# Designing a minibinder against SP_0371

The target is UPF0398 protein SP_0371 from Streptococcus pneumoniae serotype 4.

Target sequence: MATALVLGYSAFDLGLFSDKDPRLKLIKKAIRKDLEAMAADGVSWLVFTGSLGFEYWVLEVAQEMKTEYGFQLATIFAFETHGENWNEGNQMKLSRFKQVDFVKYAYPRYEHKGQLRDYQQFLLENTTSSYLFYDEENETKLAYFYQKMKNQEDYFIKRLTFDELNELAENFSEN

Starting binder: MTKEEKKEIVKEALKEIKDLLEKNGLSNLAKDVDNIEDAADLALLVLYFENQQNEELMRAFKKAIAKRLGIKY

Folding the sequences together gives this model.
């Protein structure tokens, strides 16, 4: 059963702080197209880590598609304390990450960086693929995790890139 | 730039982040910043920093990354 780990740029990384930002409509359109292709390829589970930005937007689109495509949704948080100090608006988004088919917490709280390393390894070992908003030209938080995914046998990686977003935007333009 | 030069730039750039973590009572995380040995360790901590939703800390971190890469922040 194919299981996709969802990771990508945060809203903070992209400078997208409003749900009304016009760039978000384009991103969500690309997400829907990608999720349709993933479902056709046999992906039945989407696994989130609870980060705002790309993960949240994928969660929103997947929940809208759930009656049609039957995605099962999981959120595996690193810590029980995840998001405890977030503001009210972000707490609402956190609750959406918990309104899924499966929720797990790896640790009670942050104590050392080894927990984060073990958490990433757990995610890799319990998924068969990933869906990433990731561009190799940026040295980012995901570069090393991406390399581990590339090195894992039979692990499929699907990427949303800025080039793909530009192509999608051009298809709506007469210029 | 060599691997060793990148390590030193990363350590210097993280001093501001460590100071902010200690100011905010995050001593366990500040201790782990002292023990960053390579870029892989830094990447792991970035995920945790982002999930704190602290704009001041994230701005300091983006500045540290920009200094490491030699680009304008």
């Amino acid at each position: 059963m194919a299981t996709a780990l969802v990771l990508g740029y945060s809203a903070f990384d992209l400078g997208l702080f409003s749900d009304k930002d016009p760039r978000l409509k384009l991103i969500k359109k690309a997400i829907r197209k990608d999720l349709e292709a993933m479902a056709a390829d046999g992906v039945s589970w989407l696994v989130f880590t609870g980060s705002l930005g790309f993960e949240y937007w994928v969660l929103e689109v997947a929940q809208e598609m759930k009656t049609e495509y039957g995605f099962q949704l999981a959120t595996i948080f690193a810590f029980e304390t995840h998001g405890e100090n977030w503001n009210e608006g972000n707490q609402m988004k956190l609750s959406r990450f918990k309104q899924v088919d499966f929720v797990k917490y790896a640790y009670p709280r942050y104590e050392h960086k080894g927990q984060l390393r073990d958490y990433q390894q757990f995610l890799l070992e319990n998924t068969t693929s990933s869906y990433l908003f990731y561009d190799e030209e940026n040295e980012t938080k995901l570069a090393y995790f991406y390399q581990k995914m590339k090195n894992q046998e039979d692990y499929f990686i699907k990427r949303l890139t800025f080039d793909e977003l530009n192509e999608l935007a051009e298809n709506f333009s007469e210029n | 730039m060599t691997k060793e030069e990148k390590k030193e730039i990363v350590k210097e750039a993280l001093k501001e982040i460590k100071d902010l973590l200690e100011k905010n009572g995050l001593s366990n995380l500040a201790k782990d910043v002292d023990n960053i040995e390579d870029a892989a360790d830094l990447a792991l901590l970035v995920l945790y920093f982002e999930n704190q939703q602290n704009e001041e800390l994230m701005r300091a971190f983006k500045k540290a990354i920009a200094k490491r890469l030699g680009i304008k922040y």

Nothing here is measured in a lab: every structure and every effect comes from a computer prediction.

## Step 1

Q: Binder Asp32 hydrogen-bonds to target Tyr110 and Lys113, and binder Asp41 forms salt bridges with target Lys113 and Arg117. Binder Leu47 and Gln53 rest on target Lys141 and Trp86, respectively. What does D32Q/D41Y/L47Y/Q53V do?

A: It is predicted to destabilize the complex greatly, so the starting design remains the baseline. No reliable binding arrangement emerges. Removing two negative charges beside a positive patch may contribute, but no swap is isolated.

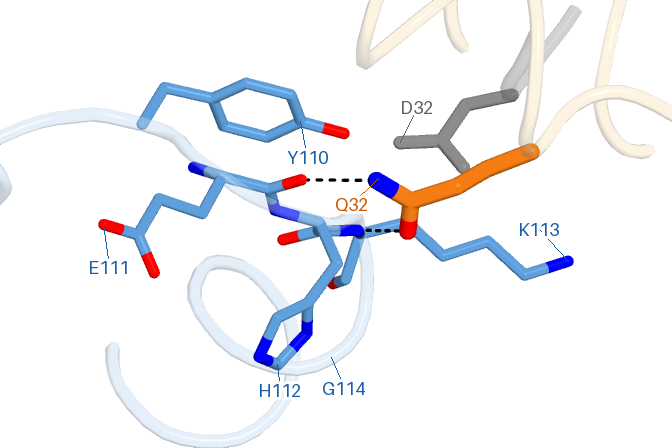
D32Q near target Tyr110, His112 and Lys113, with the old side chain gray, the new one orange and target residues blue. Each close-up shows one of several predicted models, with close polar atoms joined by dashes; some don't hold up in repeat predictions, and the text doesn't count them.

## Step 2

Q: Binder Ala43 touches target Lys141 and Tyr144, while binder Leu44 lies against target Leu116, Arg117 and Gln120. Binder Asn51 hydrogen-bonds to target Ser51, and binder Ile65 has no steady partner. How does A43N/L44Y/N51L/I65R fare?

A: The set is predicted to destabilize the complex and is dropped. Binder Tyr44 reaches target Tyr144 and binder Arg65 pairs with target Glu139. However, leucine loses the bond to target Ser51, and binder Tyr48 leaves target Leu116. Such losses may outweigh the gains.

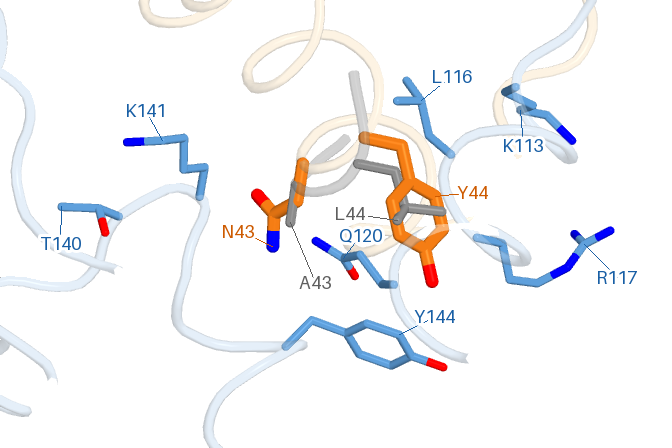
L44Y and A43N amid target Leu116, Arg117, Gln120, Lys141 and Tyr144.

## Step 3

Q: Ala43, in the binder's third helix, sits against target Lys141 and Tyr144. What about A43V alone?

A: Predicted stability falls, and alanine stays. Valine keeps both partners, but binder Asp32 loses its hydrogen bonds to target Tyr110 and Lys113. Valine branches close to the backbone, which suits helices poorly and may shift the binder.

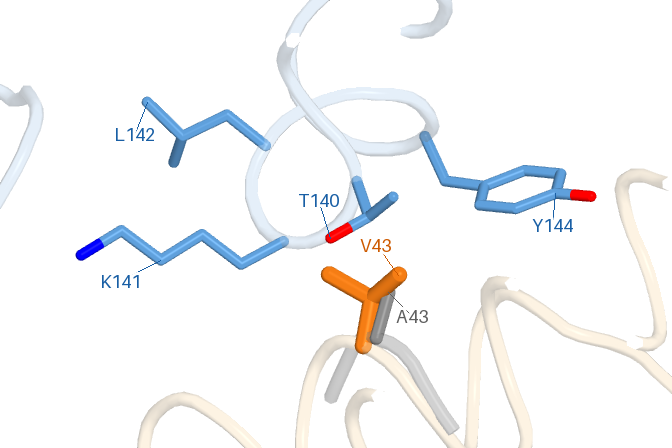
A43V beside target Lys141 and Tyr144.

## Step 4

Q: Binder Asp32 bonds to target Tyr110, binder Ala39 and Ala43 touch target Tyr144, and binder Glu50 pairs with target Lys141. What follows from D32S/A39P/A43D/E50H?

A: A large destabilization is predicted, and the baseline stands. The binder cannot be placed with confidence, so its new contacts are unknown. Proline may disturb the third helix, and removing two acidic contacts may add to the cost.

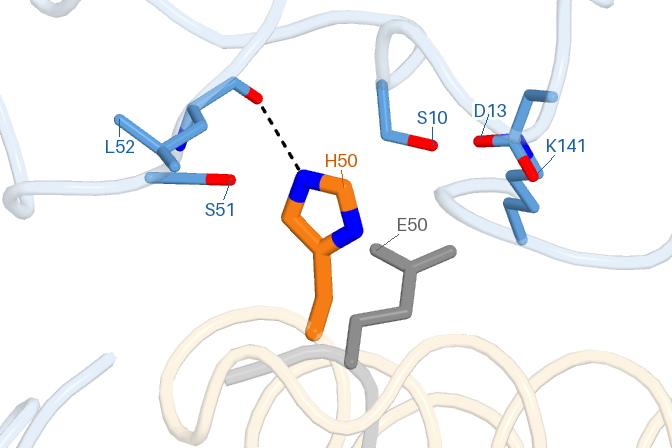
E50H near target Ser10, Asp13 and Lys141.

## Step 5

Q: A43S adds a hydroxyl where the binder's alanine meets target Lys141 and Tyr144. What is the effect?

A: Predicted stability is about unchanged, and the swap is not kept. Serine retains target Lys141 but loses target Tyr144, suggesting that this position's contact with the ring is dispensable.

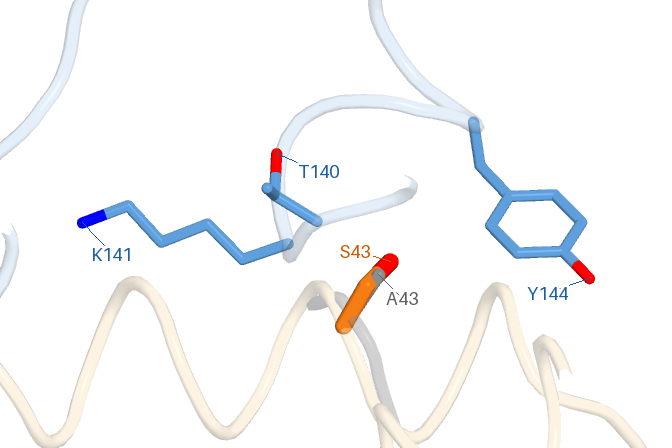
A43S with target Thr140, Lys141 and Tyr144.

## Step 6

Q: Binder Ile36, in a loop, has no steady target contact. Binder Leu45, in the third helix, only grazes target Tyr110, Lys113 and Leu116. What does I36A/L45F do?

A: The pair is predicted to stabilize the complex greatly and becomes the baseline. Binder Phe45 settles against all three residues, while binder Ala36 just brushes target Lys113. The larger ring plausibly fills a space lined by nonpolar groups, including lysine's carbon stem, though neither swap is tested alone here.

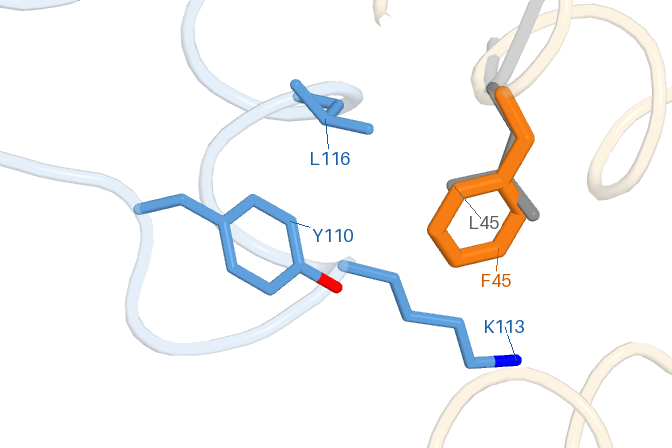
L45F with target Tyr110, Lys113 and Leu116.

## Step 7

Q: Binder Lys7, Asn24 and Glu37 lack steady target partners. Binder Asn51 hydrogen-bonds to target Ser51 and Trp86 and touches target His82. How does K7Y/N24H/E37D/N51A compare?

A: It is predicted to stabilize the complex, and all four swaps carry forward. In the binder's loop, Asp37 forms salt bridges with target Lys113 and Arg117. Binder Ala51 keeps only its backbone bond to target Trp86, and the two first-helix swaps make no steady contact. The added charge pairing is a plausible cause, but it is not isolated.

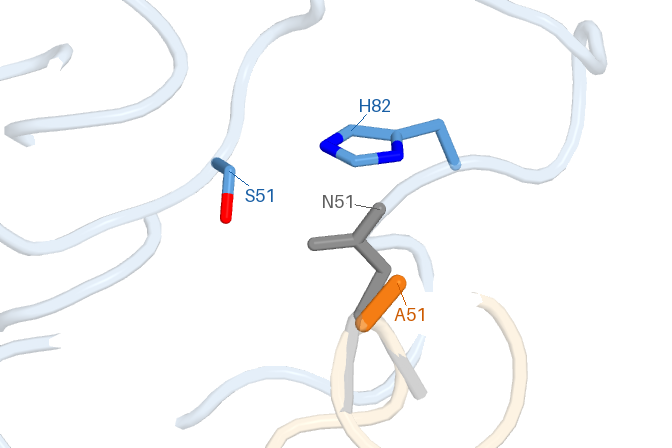
N51A beside target Ser51 and His82.

## Step 8

Q: Binder Phe49 lies in the third helix without steadily touching the target. What comes of F49L?

A: A slight stabilization is predicted, so leucine joins the baseline. It has no steady target partner either, and the contacts do not explain the gain.

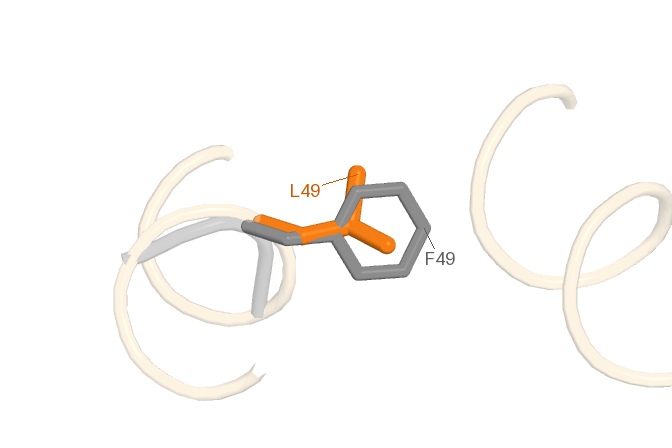
F49L, with no target residue close enough to draw.

## Step 9

Q: Binder Ala36 lightly brushes target Lys113. What happens with A36E?

A: The complex is predicted to be about as stable as before, so alanine remains. Glutamate forms a salt bridge with target Lys113, but binder Asp37 loses its own. One pairing seems simply to replace another.

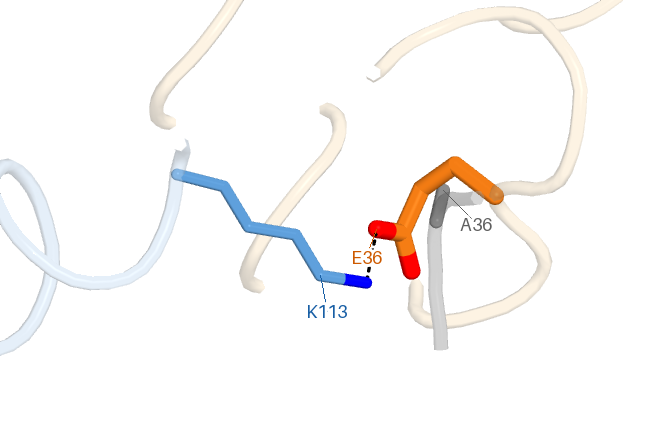
A36E beside target Lys113.

## Step 10

Q: A36D puts a shorter acid in place of the same alanine at the edge of target Lys113. How does it fare?

A: Predicted stability holds level, and the baseline is retained. Aspartate leans on target Lys113 and pairs with its charge, while binder Asn35 and Asp37 lose their bonds to it. The neighboring acids probably compete for one lysine.

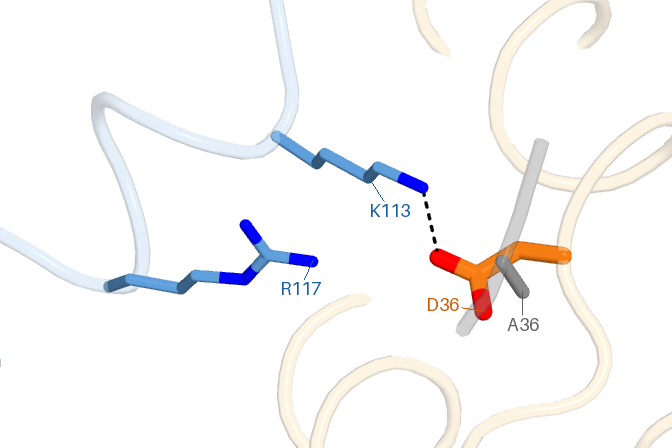
A36D near target Lys113 and Arg117.

## Step 11

Q: Lys62, in the binder's fourth helix, rests on target Phe12. What does K62V do?

A: It leaves predicted stability much the same and is not adopted. Valine also touches target Phe12, suggesting that carbon surface, rather than charge, makes this contact.

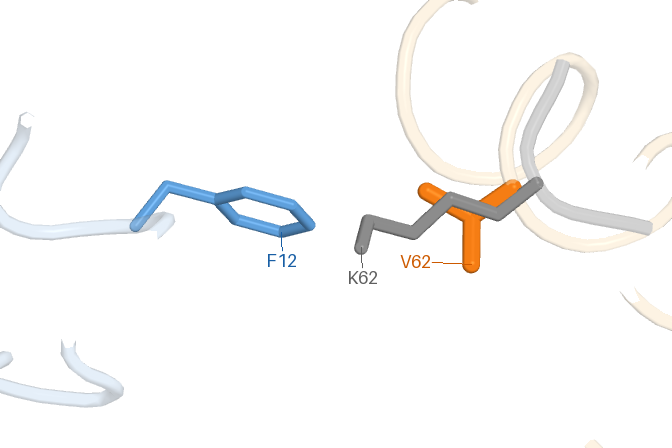
K62V beside target Phe12.

## Step 12

Q: Binder Ala43 now touches target Lys141, and binder Lys62 meets target Phe12. What results from A43L/K62Y?

A: Little change in stability is predicted, and neither swap is kept. Both larger side chains retain their partners, while some contacts elsewhere lapse. Leucine's apparent tolerance argues against size alone explaining valine's cost at position 43, although the baseline differs and a second swap is present.

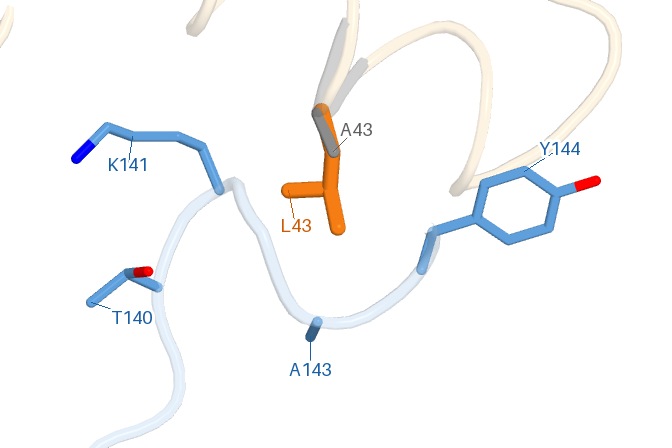
A43L near target Thr140, Lys141 and Tyr144.

## Step 13

Q: Binder Asp37 forms a salt bridge with target Lys113. What if D37E restores the original glutamate?

A: The swap is predicted to be neutral, so aspartate stays. Glutamate makes the same bridge. Either acid seems to serve, which cautions against crediting step 7 to E37D alone.

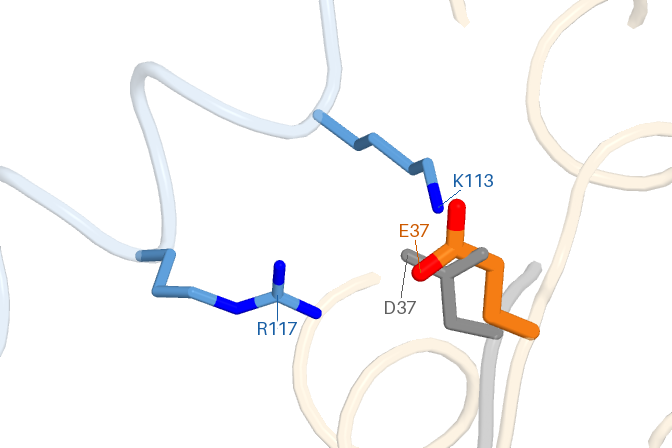
D37E near target Lys113 and Arg117.

## Step 14

Q: Binder Val33 has no steady partner, and binder Ala36 grazes target Lys113. Binder Leu47 touches target Lys141 and Leu142, and binder Ala51 bonds through its backbone to target Trp86. What does V33I/A36I/L47G/A51N do?

A: Overall it is predicted neither to stabilize nor to destabilize the complex, and the baseline stands. The isoleucines add no contacts. Binder Gly47 loses both partners, while binder Asn51 regains target Ser51 and His82. Gains and losses may cancel.

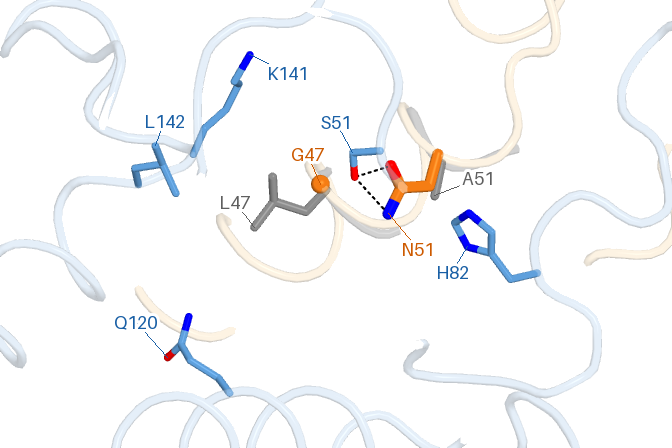
A51N and L47G with target Ser51, His82, Lys141 and Leu142.

## What this target wants

The best design is the baseline from step 8, carrying K7Y/N24H/I36A/E37D/L45F/F49L/N51A. It is predicted to form a far more stable complex than the start, and its interface is confidently modelled.

Final binder: MTKEEKYEIVKEALKEIKDLLEKHGLSNLAKDVDNADDAADLALFVLYLEAQQNEELMRAFKKAIAKRLGIKY

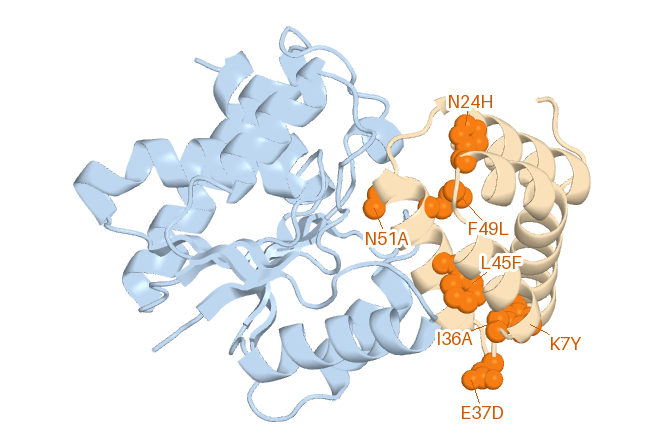
The final complex, with the target pale blue, the binder pale orange and side chains that differ from the start as orange spheres.

The predictions favor a third helix with a broad nonpolar face. Binder Leu44, Phe45 and Tyr48 gather around target Leu116, and an aromatic ring at position 45 accompanies the largest gain. Small binder residues Ala39 and Ala40 lie against target Tyr144.

Around this face, they favor acids: binder Asp32 bonding to target Tyr110, binder Asp41 pairing with target Lys113 and Arg117, and binder Glu50 pairing with target Lys141. These roles are inferred from contacts and combined swaps. Binder position 37 accepts either acid, position 43 suits alanine or serine, and position 62 tolerates varied side chains against target Phe12.

The predictions disfavor valine at binder position 43 and combined swaps that strip away the acidic contacts. Another acid at binder position 36 offers no predicted benefit when target Lys113 already has partners.